# Nanobody substitutions against a Haliotis glycine N-acyltransferase-like protein

A helical glutamine stood out in the target site, offering the starting nanobody both a packing surface and a hydrogen bond. The target was a glycine N-acyltransferase-like protein from Haliotis, possibly a single domain of it. Every structure and binding outcome here came from computation, and nothing was measured.

Target sequence: MFLIPLRPIPEGFKMTGLKPEQAAVVNSLWKYNDDKHSEIYIQDIIGKLPSCCLYDADGAMVGFALNYHYGAVGMLHVLAEHRGKGYAKVIMSHLASLCLQQCDEVFVLPDEENVASIKLHEDIGFKQVPDSKRVALVVE

Starting nanobody (VHH): EVQLVESGGGLVQTGDSLRLSCAASGSTLGNHLIAWFRQAPGKQRELVARVEGKDSPGYADFAKVRFTISRDTAKQTVYLQMSSLRPEDTAVYYCAVIKDPGAYWGQGTQVTVSS

Predicted starting complex, target first:
Amino acid sequence: MFLIPLRPIPEGFKMTGLKPEQAAVVNSLWKYNDDKHSEIYIQDIIGKLPSCCLYDADGAMVGFALNYHYGAVGMLHVLAEHRGKGYAKVIMSHLASLCLQQCDEVFVLPDEENVASIKLHEDIGFKQVPDSKRVALVVE
Amino acid sequence: EVQLVESGGGLVQTGDSLRLSCAASGSTLGNHLIAWFRQAPGKQRELVARVEGKDSPGYADFAKVRFTISRDTAKQTVYLQMSSLRPEDTAVYYCAVIKDPGAYWGQGTQVTVSS
Repeated sequence: MFLIPLRPIPEGFKMTGLKPEQAAVVNSLWKYNDDKHSEIYIQDIIGKLPSCCLYDADGAMVGFALNYHYGAVGMLHVLAEHRGKGYAKVIMSHLASLCLQQCDEVFVLPDEENVASIKLHEDIGFKQVPDSKRVALVVE
Repeated sequence: EVQLVESGGGLVQTGDSLRLSCAASGSTLGNHLIAWFRQAPGKQRELVARVEGKDSPGYADFAKVRFTISRDTAKQTVYLQMSSLRPEDTAVYYCAVIKDPGAYWGQGTQVTVSS
């Protein structure tokens, strides 16, 4: 029995891992990018750790998420024209399920003021860690 | 598969304008994310501009005022209009498209801005 309810991939859409040649574009969409090191970092983690990229029926990117080197999942991004349609939950539930195949638990570290992110992860089965020094949510 | 070919680069003077073109073939591109990047010698490549679907374009800070990205879907071509060029804009300019299963990059076009 898996612990996270997968949100179904919409008809005609496709989910795959990110590819290293996408790292520059992913980096350009990451709010914490820098000019020198963040693209190399993103390329490296795409090559080594689980990720999800959702494509529409025409093969155009809808959004993505990936796993950081320290074990959290994140860098969740849905392109502007696709927001408000539940695709973030599709992406994150699939990434978490993929990560749980290899690990006993999966966690996220949203900014404490990002109520929308906290609610999104709770809706797909993450639970806040009590008494933590920073906001963390875990699914097992 | 998608093949991308950039053109329009060259040697120009400070203050000049150039229009770069990125022609796509092999597959029809509609809503796909398309971007211009540049890479100066000894530097990491950096975003210049992107268009994604029908949304407003995104620009790097250095490009917001002086550069304009546009797309002509009928011609399968993306343009980068560069105005008020400076020596710092000297670089190879690449276009890229994100399409399942990955990304496709052109071979680049050299822009050299002399003082």

Numbering ran sequentially along each chain, with no antibody scheme applied. The glutamine was target Gln22, met by the binder's CDR3. CDR1 reached target Asp58 and Ala60, CDR2 lay near target Ala80 and Glu81, and the framework covered target Ala24, Val25 and Ser28.

## p.Gly53Ser + p.Ala103Tyr

Binder Gly53, in CDR2, grazed target Glu81, while Ala103, in CDR3, packed against target Glu21 and Gln22. Introducing p.Gly53Ser + p.Ala103Tyr was predicted to lower binding sharply. The mutant had no reliable placement on the target. A tyrosine ring may have crowded the helix, but the substitutions could not be judged separately.

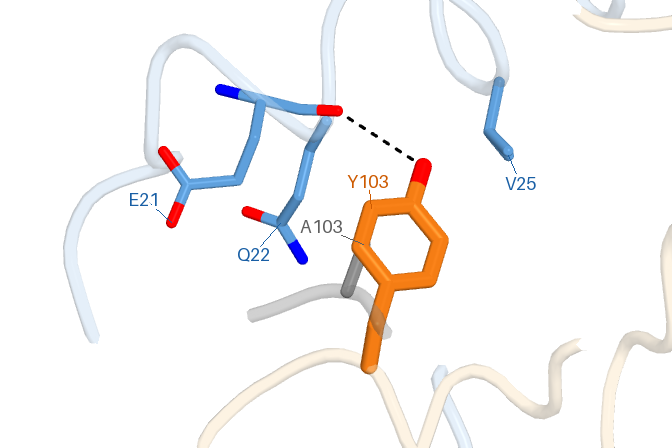
The p.Ala103Tyr site, with the old side chain in gray, the new one in orange, and target Glu21, Gln22 and Val25 in blue. Dashes in these pictures mark polar contacts in a single prediction; some don't hold up in repeat predictions, and the text doesn't count them.

## p.Gly53Ala + p.Gly102Arg

Binder Gly53 lay at the edge of target Glu81, and the backbone of CDR3 Gly102 hydrogen-bonded to target Gln22. Predicted affinity after p.Gly53Ala + p.Gly102Arg stood far below that of the starting design. No dependable complex emerged. Glycine permits backbone angles that other residues resist, so either substitution might have distorted its loop.

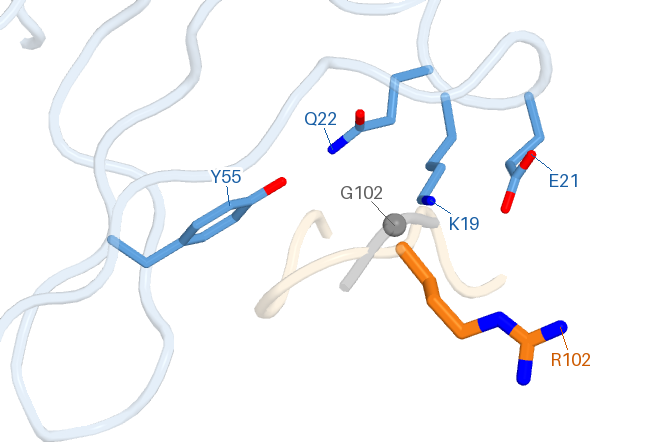
The p.Gly102Arg site with target Lys19, Glu21, Gln22 and Tyr55.

## p.His32Thr

Binder His32, in CDR1, hydrogen-bonded to the backbone of target Asp58 and rested on Asp58 and Ala60. Compared with the starting design, p.His32Thr produced looser modelled binding.

Threonine only brushed target Ala60, Met61 and Leu79, probably being too short to replace the imidazole, and binder Trp105 lost its hydrogen bond to target Glu21. Gains elsewhere did not compensate: binder Leu33 reached target Leu29, and binder Glu52 formed a hydrogen bond to target His77 and a salt bridge with Arg83.

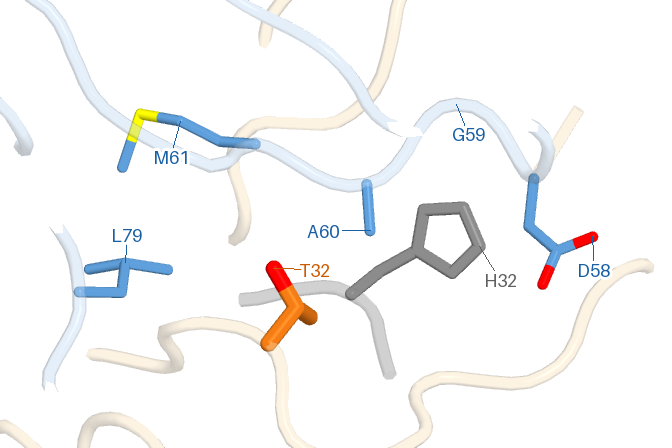
The p.His32Thr site with target Asp58, Ala60, Met61 and Leu79.

## p.Pro101Leu

Binder Pro101, in CDR3, made glancing contact with target Lys19, Gln22 and Tyr55. Introducing p.Pro101Leu was expected to weaken binding greatly. The mutant's position on the target was uncertain. Proline's ring restrains the backbone, so it may have mattered more for loop shape than for direct contact.

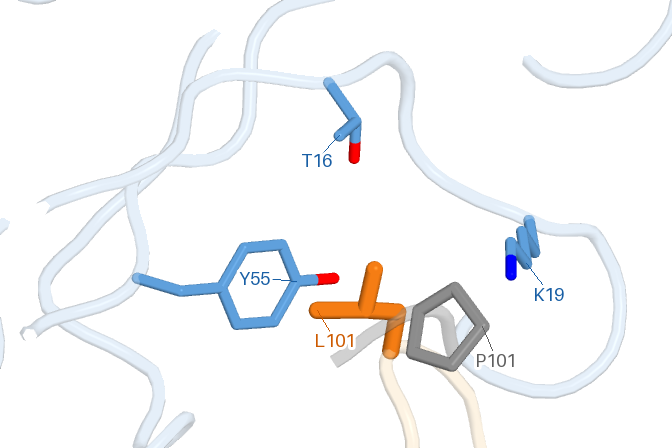
The p.Pro101Leu site with target Thr16, Lys19 and Tyr55.

## p.Pro57Ile

Binder Pro57, in CDR2, had no lasting contact with the target. Computed affinity after p.Pro57Ile stood above that of the starting design, and this mutant became the best design so far. Isoleucine made no lasting contact either, leaving the gain unexplained by the interface. Removing the ring may have let CDR2 settle differently.

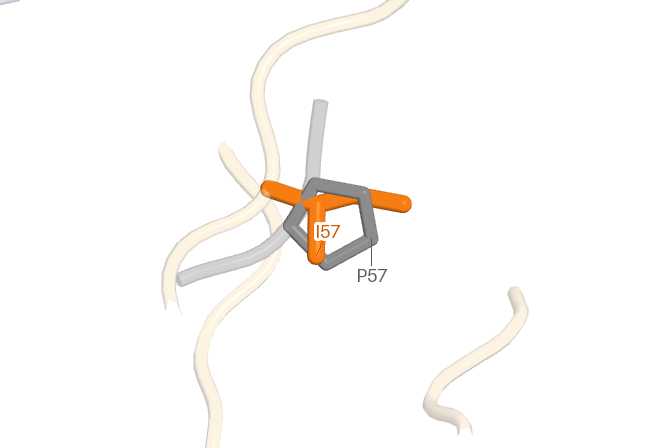
The p.Pro57Ile site, with no target residue near enough to draw.

## p.Ala103Phe

The methyl group of binder Ala103 sat against target Glu21 and Gln22. Compared with the best design so far, p.Ala103Phe produced much looser predicted binding, with no credible docking arrangement. An aromatic ring was therefore damaging even without a second substitution, suggesting little room against the helix.

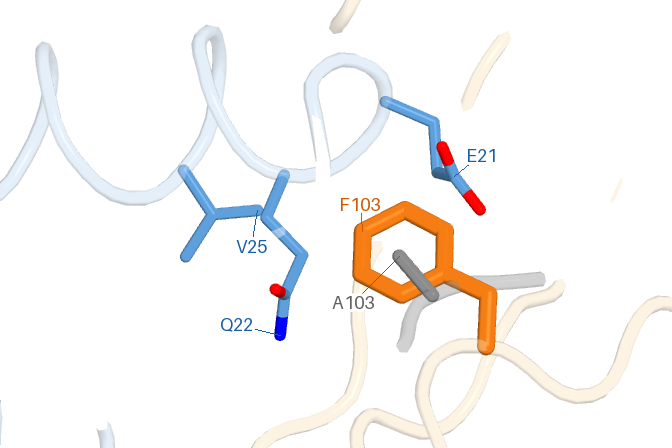
The p.Ala103Phe site with target Glu21, Gln22 and Val25.

## p.Gly53Asn

Binder Gly53 had only marginal contact with target Glu81. Introducing p.Gly53Asn was predicted to lower binding.

Asparagine packed against Glu81, but neighbouring binder Lys54 lost its backbone hydrogen bond to that residue. Binder Lys99 also lost its bond to target Asp58, and binder Phe37 came off target Ser28. The added side chain seemed to shift the loop and unsettle distant contacts.

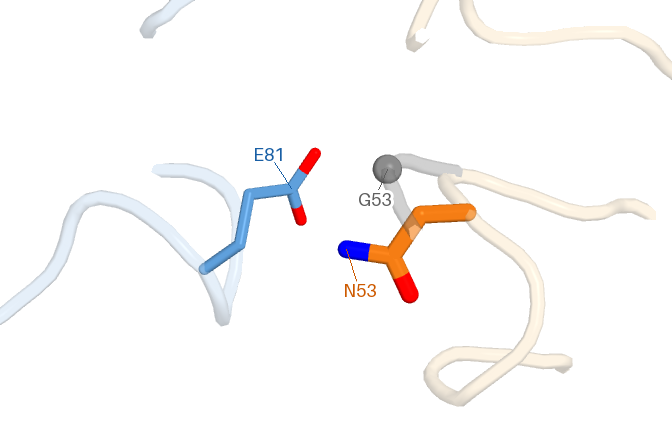
The p.Gly53Asn site with target Glu81.

## p.Pro101Ile

Binder Pro101 skimmed target Lys19, Gln22 and Tyr55. Modelled affinity after p.Pro101Ile stood far below that of the best design so far, and no trustworthy complex was obtained. Like leucine, isoleucine added hydrophobic bulk while removing the ring, and either effect could have upset CDR3.

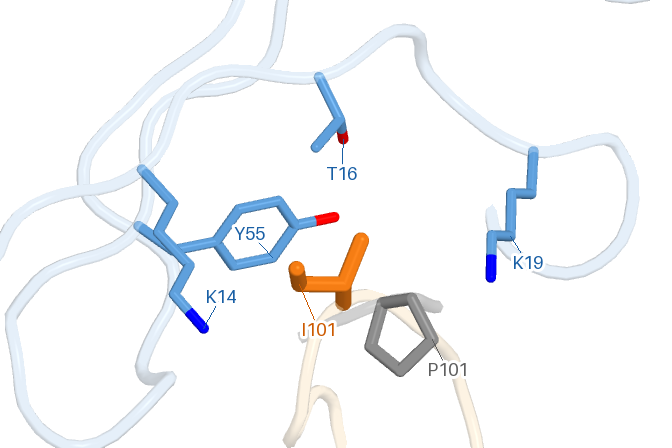
The p.Pro101Ile site with target Lys14, Thr16, Lys19 and Tyr55.

## p.Asp55Ser

Binder Asp55, in CDR2, had touched target Ala80 at the start but no longer had a consistent partner. Compared with the best design so far, p.Asp55Ser produced tighter predicted binding and was carried forward.

Serine also lacked a consistent partner, so contacts did not explain the gain. Removing a negative charge from the loop facing target Glu81 may have eased repulsion.

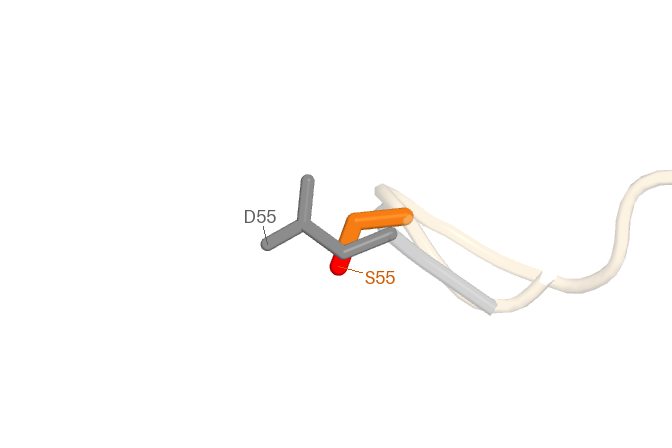
The p.Asp55Ser site, with no target residue within drawing range.

## p.Gly53Val

Binder Gly53 still just grazed target Glu81. Introducing p.Gly53Val was expected to lower binding steeply.

Valine packed against Glu81, and the backbone bond from binder Lys54 disappeared again. Binder His32 lost its packing with target Asp58, as did binder Ile98 with target Gln22. Every mutant at position 53 had fallen behind, consistent with a turn that needed glycine's small size or flexibility.

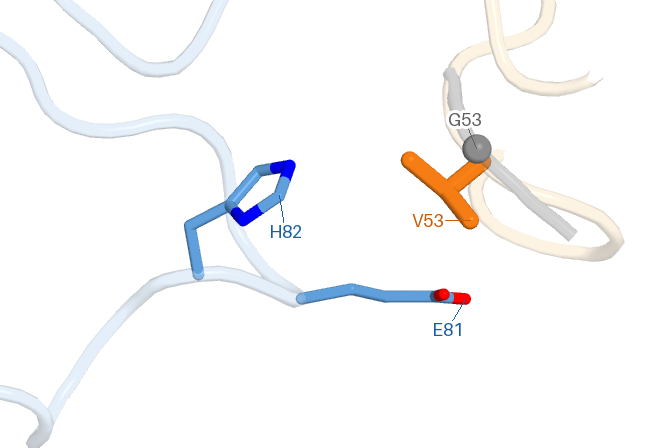
The p.Gly53Val site with target Glu81 and His82.

## p.His32Tyr + p.Ile98Arg

Binder His32 held the loop at target Asp58 and Ala60, while CDR3 Ile98 lay against target Gln22, Val25 and Met61. Predicted affinity after p.His32Tyr + p.Ile98Arg stood far below that of the best design so far.

The mutant found no convincing position. Arginine would have put charge on a largely nonpolar patch, and tyrosine might have overshot histidine's hydrogen bond, but neither effect was isolated.

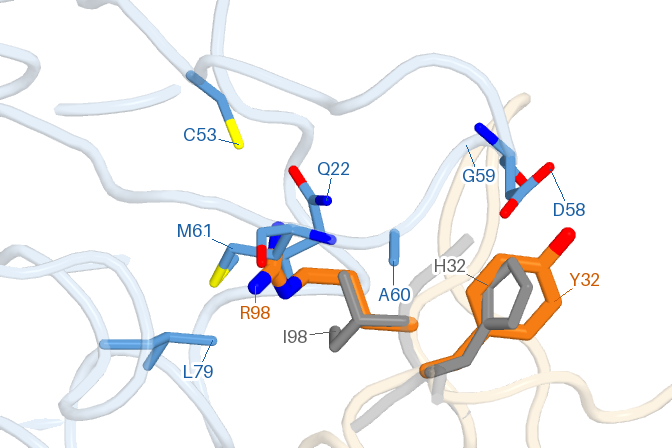
The p.His32Tyr + p.Ile98Arg mutant laid onto the earlier design's pose, with target Gln22, Asp58, Ala60, Met61 and Leu79.

## p.Glu52Tyr

Binder Glu52, in CDR2, leaned on target Leu79. Compared with the best design so far, p.Glu52Tyr produced much looser computed binding. Tyrosine kept the Leu79 contact, so the contacts gave no explanation. The lost charge or added bulk may have been responsible.

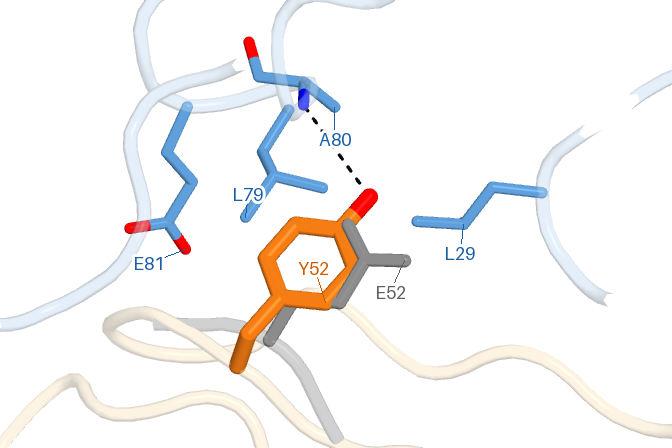
The p.Glu52Tyr site with target Leu29, Leu79, Ala80 and Glu81.

## p.Gly102Phe

Binder Gly102 hydrogen-bonded through its backbone to target Gln22. Introducing p.Gly102Phe was predicted to lower binding.

Phenylalanine only skirted target Lys19, Glu21 and Gln22. The backbone bond to Gln22 passed to binder Pro101, and binder Lys99 lost its bond to target Asp58. CDR3 apparently rearranged to accommodate a side chain that contributed little packing.

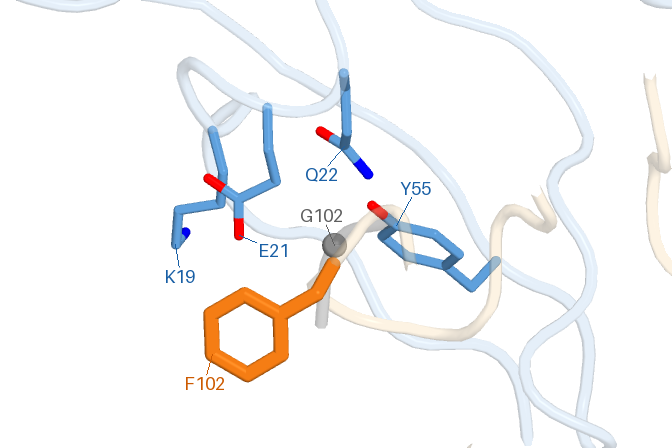
The p.Gly102Phe site with target Lys19, Glu21, Gln22 and Tyr55.

## p.Ser56Thr + p.Asp100Ala

Binder Ser56, in CDR2, brushed target Ala80. Binder Asp100, in CDR3, formed a salt bridge with target Lys14, packed against Lys14, Tyr55 and Gly59, and shared a backbone-to-backbone hydrogen bond with Gly59. Predicted affinity after p.Ser56Thr + p.Asp100Ala stood above that of the best design so far, and both substitutions were kept.

Thr56 packed against target Glu81 and hydrogen-bonded to it through both backbone and side chain. Ala100 gave up Lys14 but retained the other contacts, and binder Arg50 gained a hydrogen bond to target Ser28. The salt bridge was dispensable in this combination, although neither substitution could be credited alone.

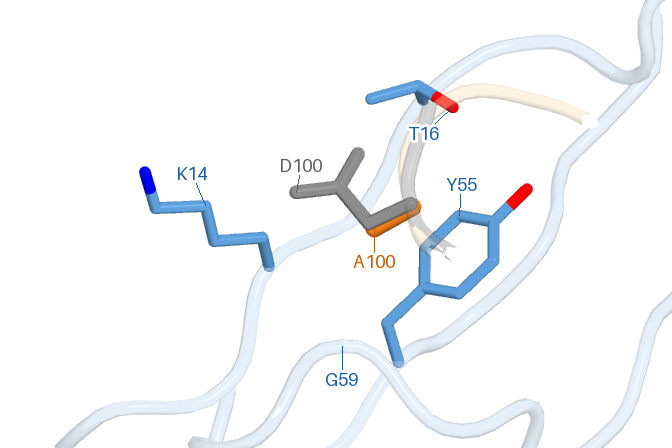
The p.Asp100Ala site with target Lys14, Thr16, Tyr55 and Gly59.

## p.Gly102Leu

Binder Gly102 continued to offer its backbone to target Gln22. Compared with the best design so far, p.Gly102Leu produced far looser modelled binding and no well-defined complex. Arginine, phenylalanine and leucine had all appeared in poorer mutants, suggesting that this turn suited glycine better than a large side chain of any chemistry tried.

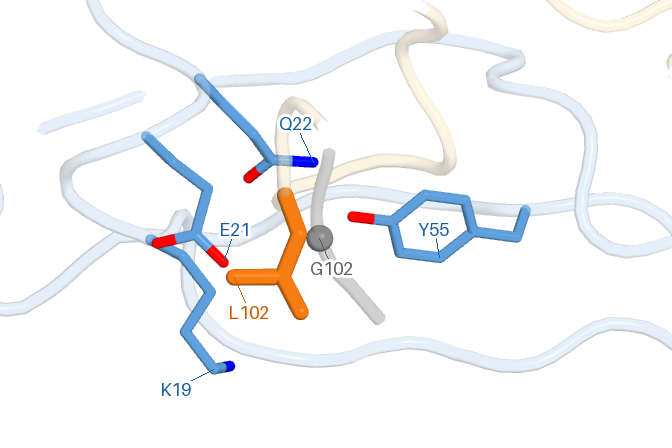
The p.Gly102Leu mutant laid onto the earlier design's pose, with target Lys19, Glu21, Gln22 and Tyr55.

## p.Ala100Leu

Binder Ala100 rested on target Tyr55 and Gly59, with a main-chain hydrogen bond to Gly59. Introducing p.Ala100Leu was predicted to leave binding about the same, and alanine was retained.

Leucine preserved these contacts and also reached target Lys14. Aspartate, alanine and leucine all supported the Gly59 bond, so this position seemed to work mainly through its backbone.

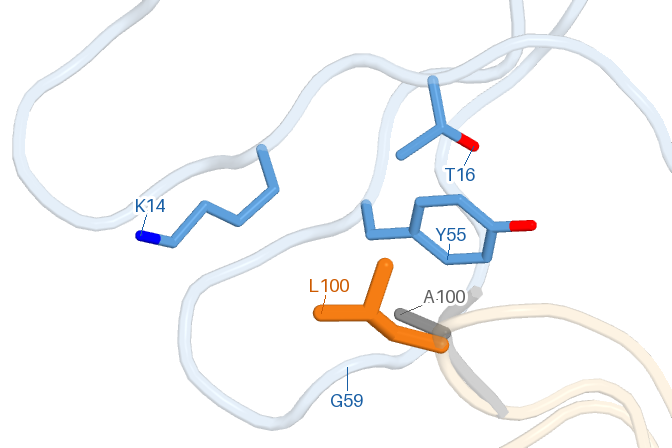
The p.Ala100Leu site with target Lys14, Thr16, Tyr55 and Gly59.

## p.Lys99Asn

Binder Lys99, in CDR3, had earlier hydrogen-bonded to the backbone of target Asp58, but now lay only loosely against target Tyr55, Asp58 and Gly59. Computed affinity after p.Lys99Asn stood far below that of the best design so far, with no reliable placement. Such light contacts did not account for the drop. Lysine may have supported the loop or complemented the negative charge of Asp58.

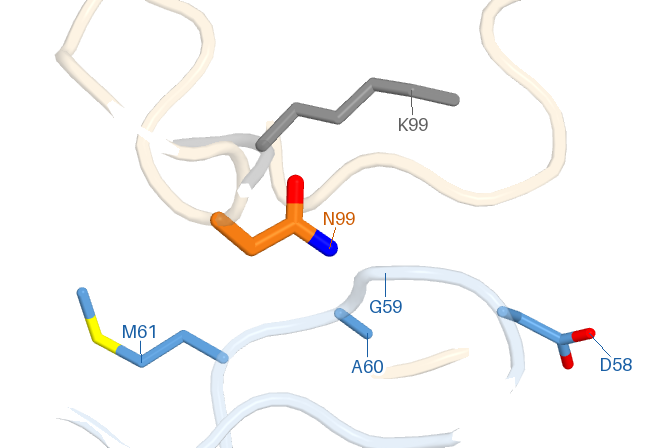
The p.Lys99Asn site with target Asp58, Gly59, Ala60 and Met61.

## The resulting design

The best design overall carried p.Asp55Ser + p.Ser56Thr + p.Pro57Ile + p.Asp100Ala. It was predicted to bind far better than the starting nanobody, with a confidently modelled interface. Binder Lys54, Ser55 and Thr56 all made backbone hydrogen bonds to target Glu81, and binder Pro101 made one to target Tyr55.

Final sequence: EVQLVESGGGLVQTGDSLRLSCAASGSTLGNHLIAWFRQAPGKQRELVARVEGKSTIGYADFAKVRFTISRDTAKQTVYLQMSSLRPEDTAVYYCAVIKAPGAYWGQGTQVTVSS

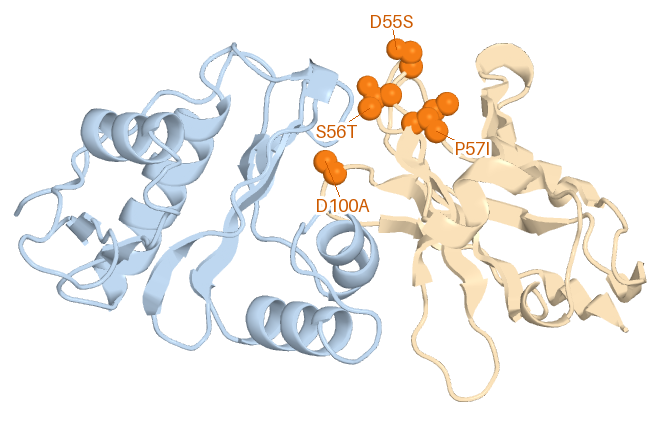
The final complex, with the target in pale blue, the binder in pale orange, and side chains differing from the start as orange spheres.

## What the predictions favored for this target

The predictions favored a compact CDR3 that presented its backbone to target Gln22, Tyr55 and Gly59. That meant proline at binder position 101, glycine at 102 and a small alanine at 103, with lysine kept at 99. Position 100 accepted alanine or leucine without a salt bridge. Binder Ile98 supplied nonpolar packing over target Val25 and Met61, and His32 had the reach to hydrogen-bond to target Asp58.

Facing target Glu81, the favored CDR2 kept Glu52 and Gly53, followed by small, neutral hydroxyl side chains at 55 and 56 and isoleucine at 57. Binder Leu33, Phe37, Leu47 and Trp105 covered the helix around target Ala24, Val25 and Ser28, while binder Arg45 paired with target Glu39 and Arg50 bonded to Ser28. These supporting residues were never varied.

The substitutions to avoid, by these predictions, were side chains at binder position 53, bulk at 101 to 103, tyrosine at 52, and shorter replacements for His32 or Lys99. An added side-chain contact did not make up for a disturbed backbone hydrogen bond.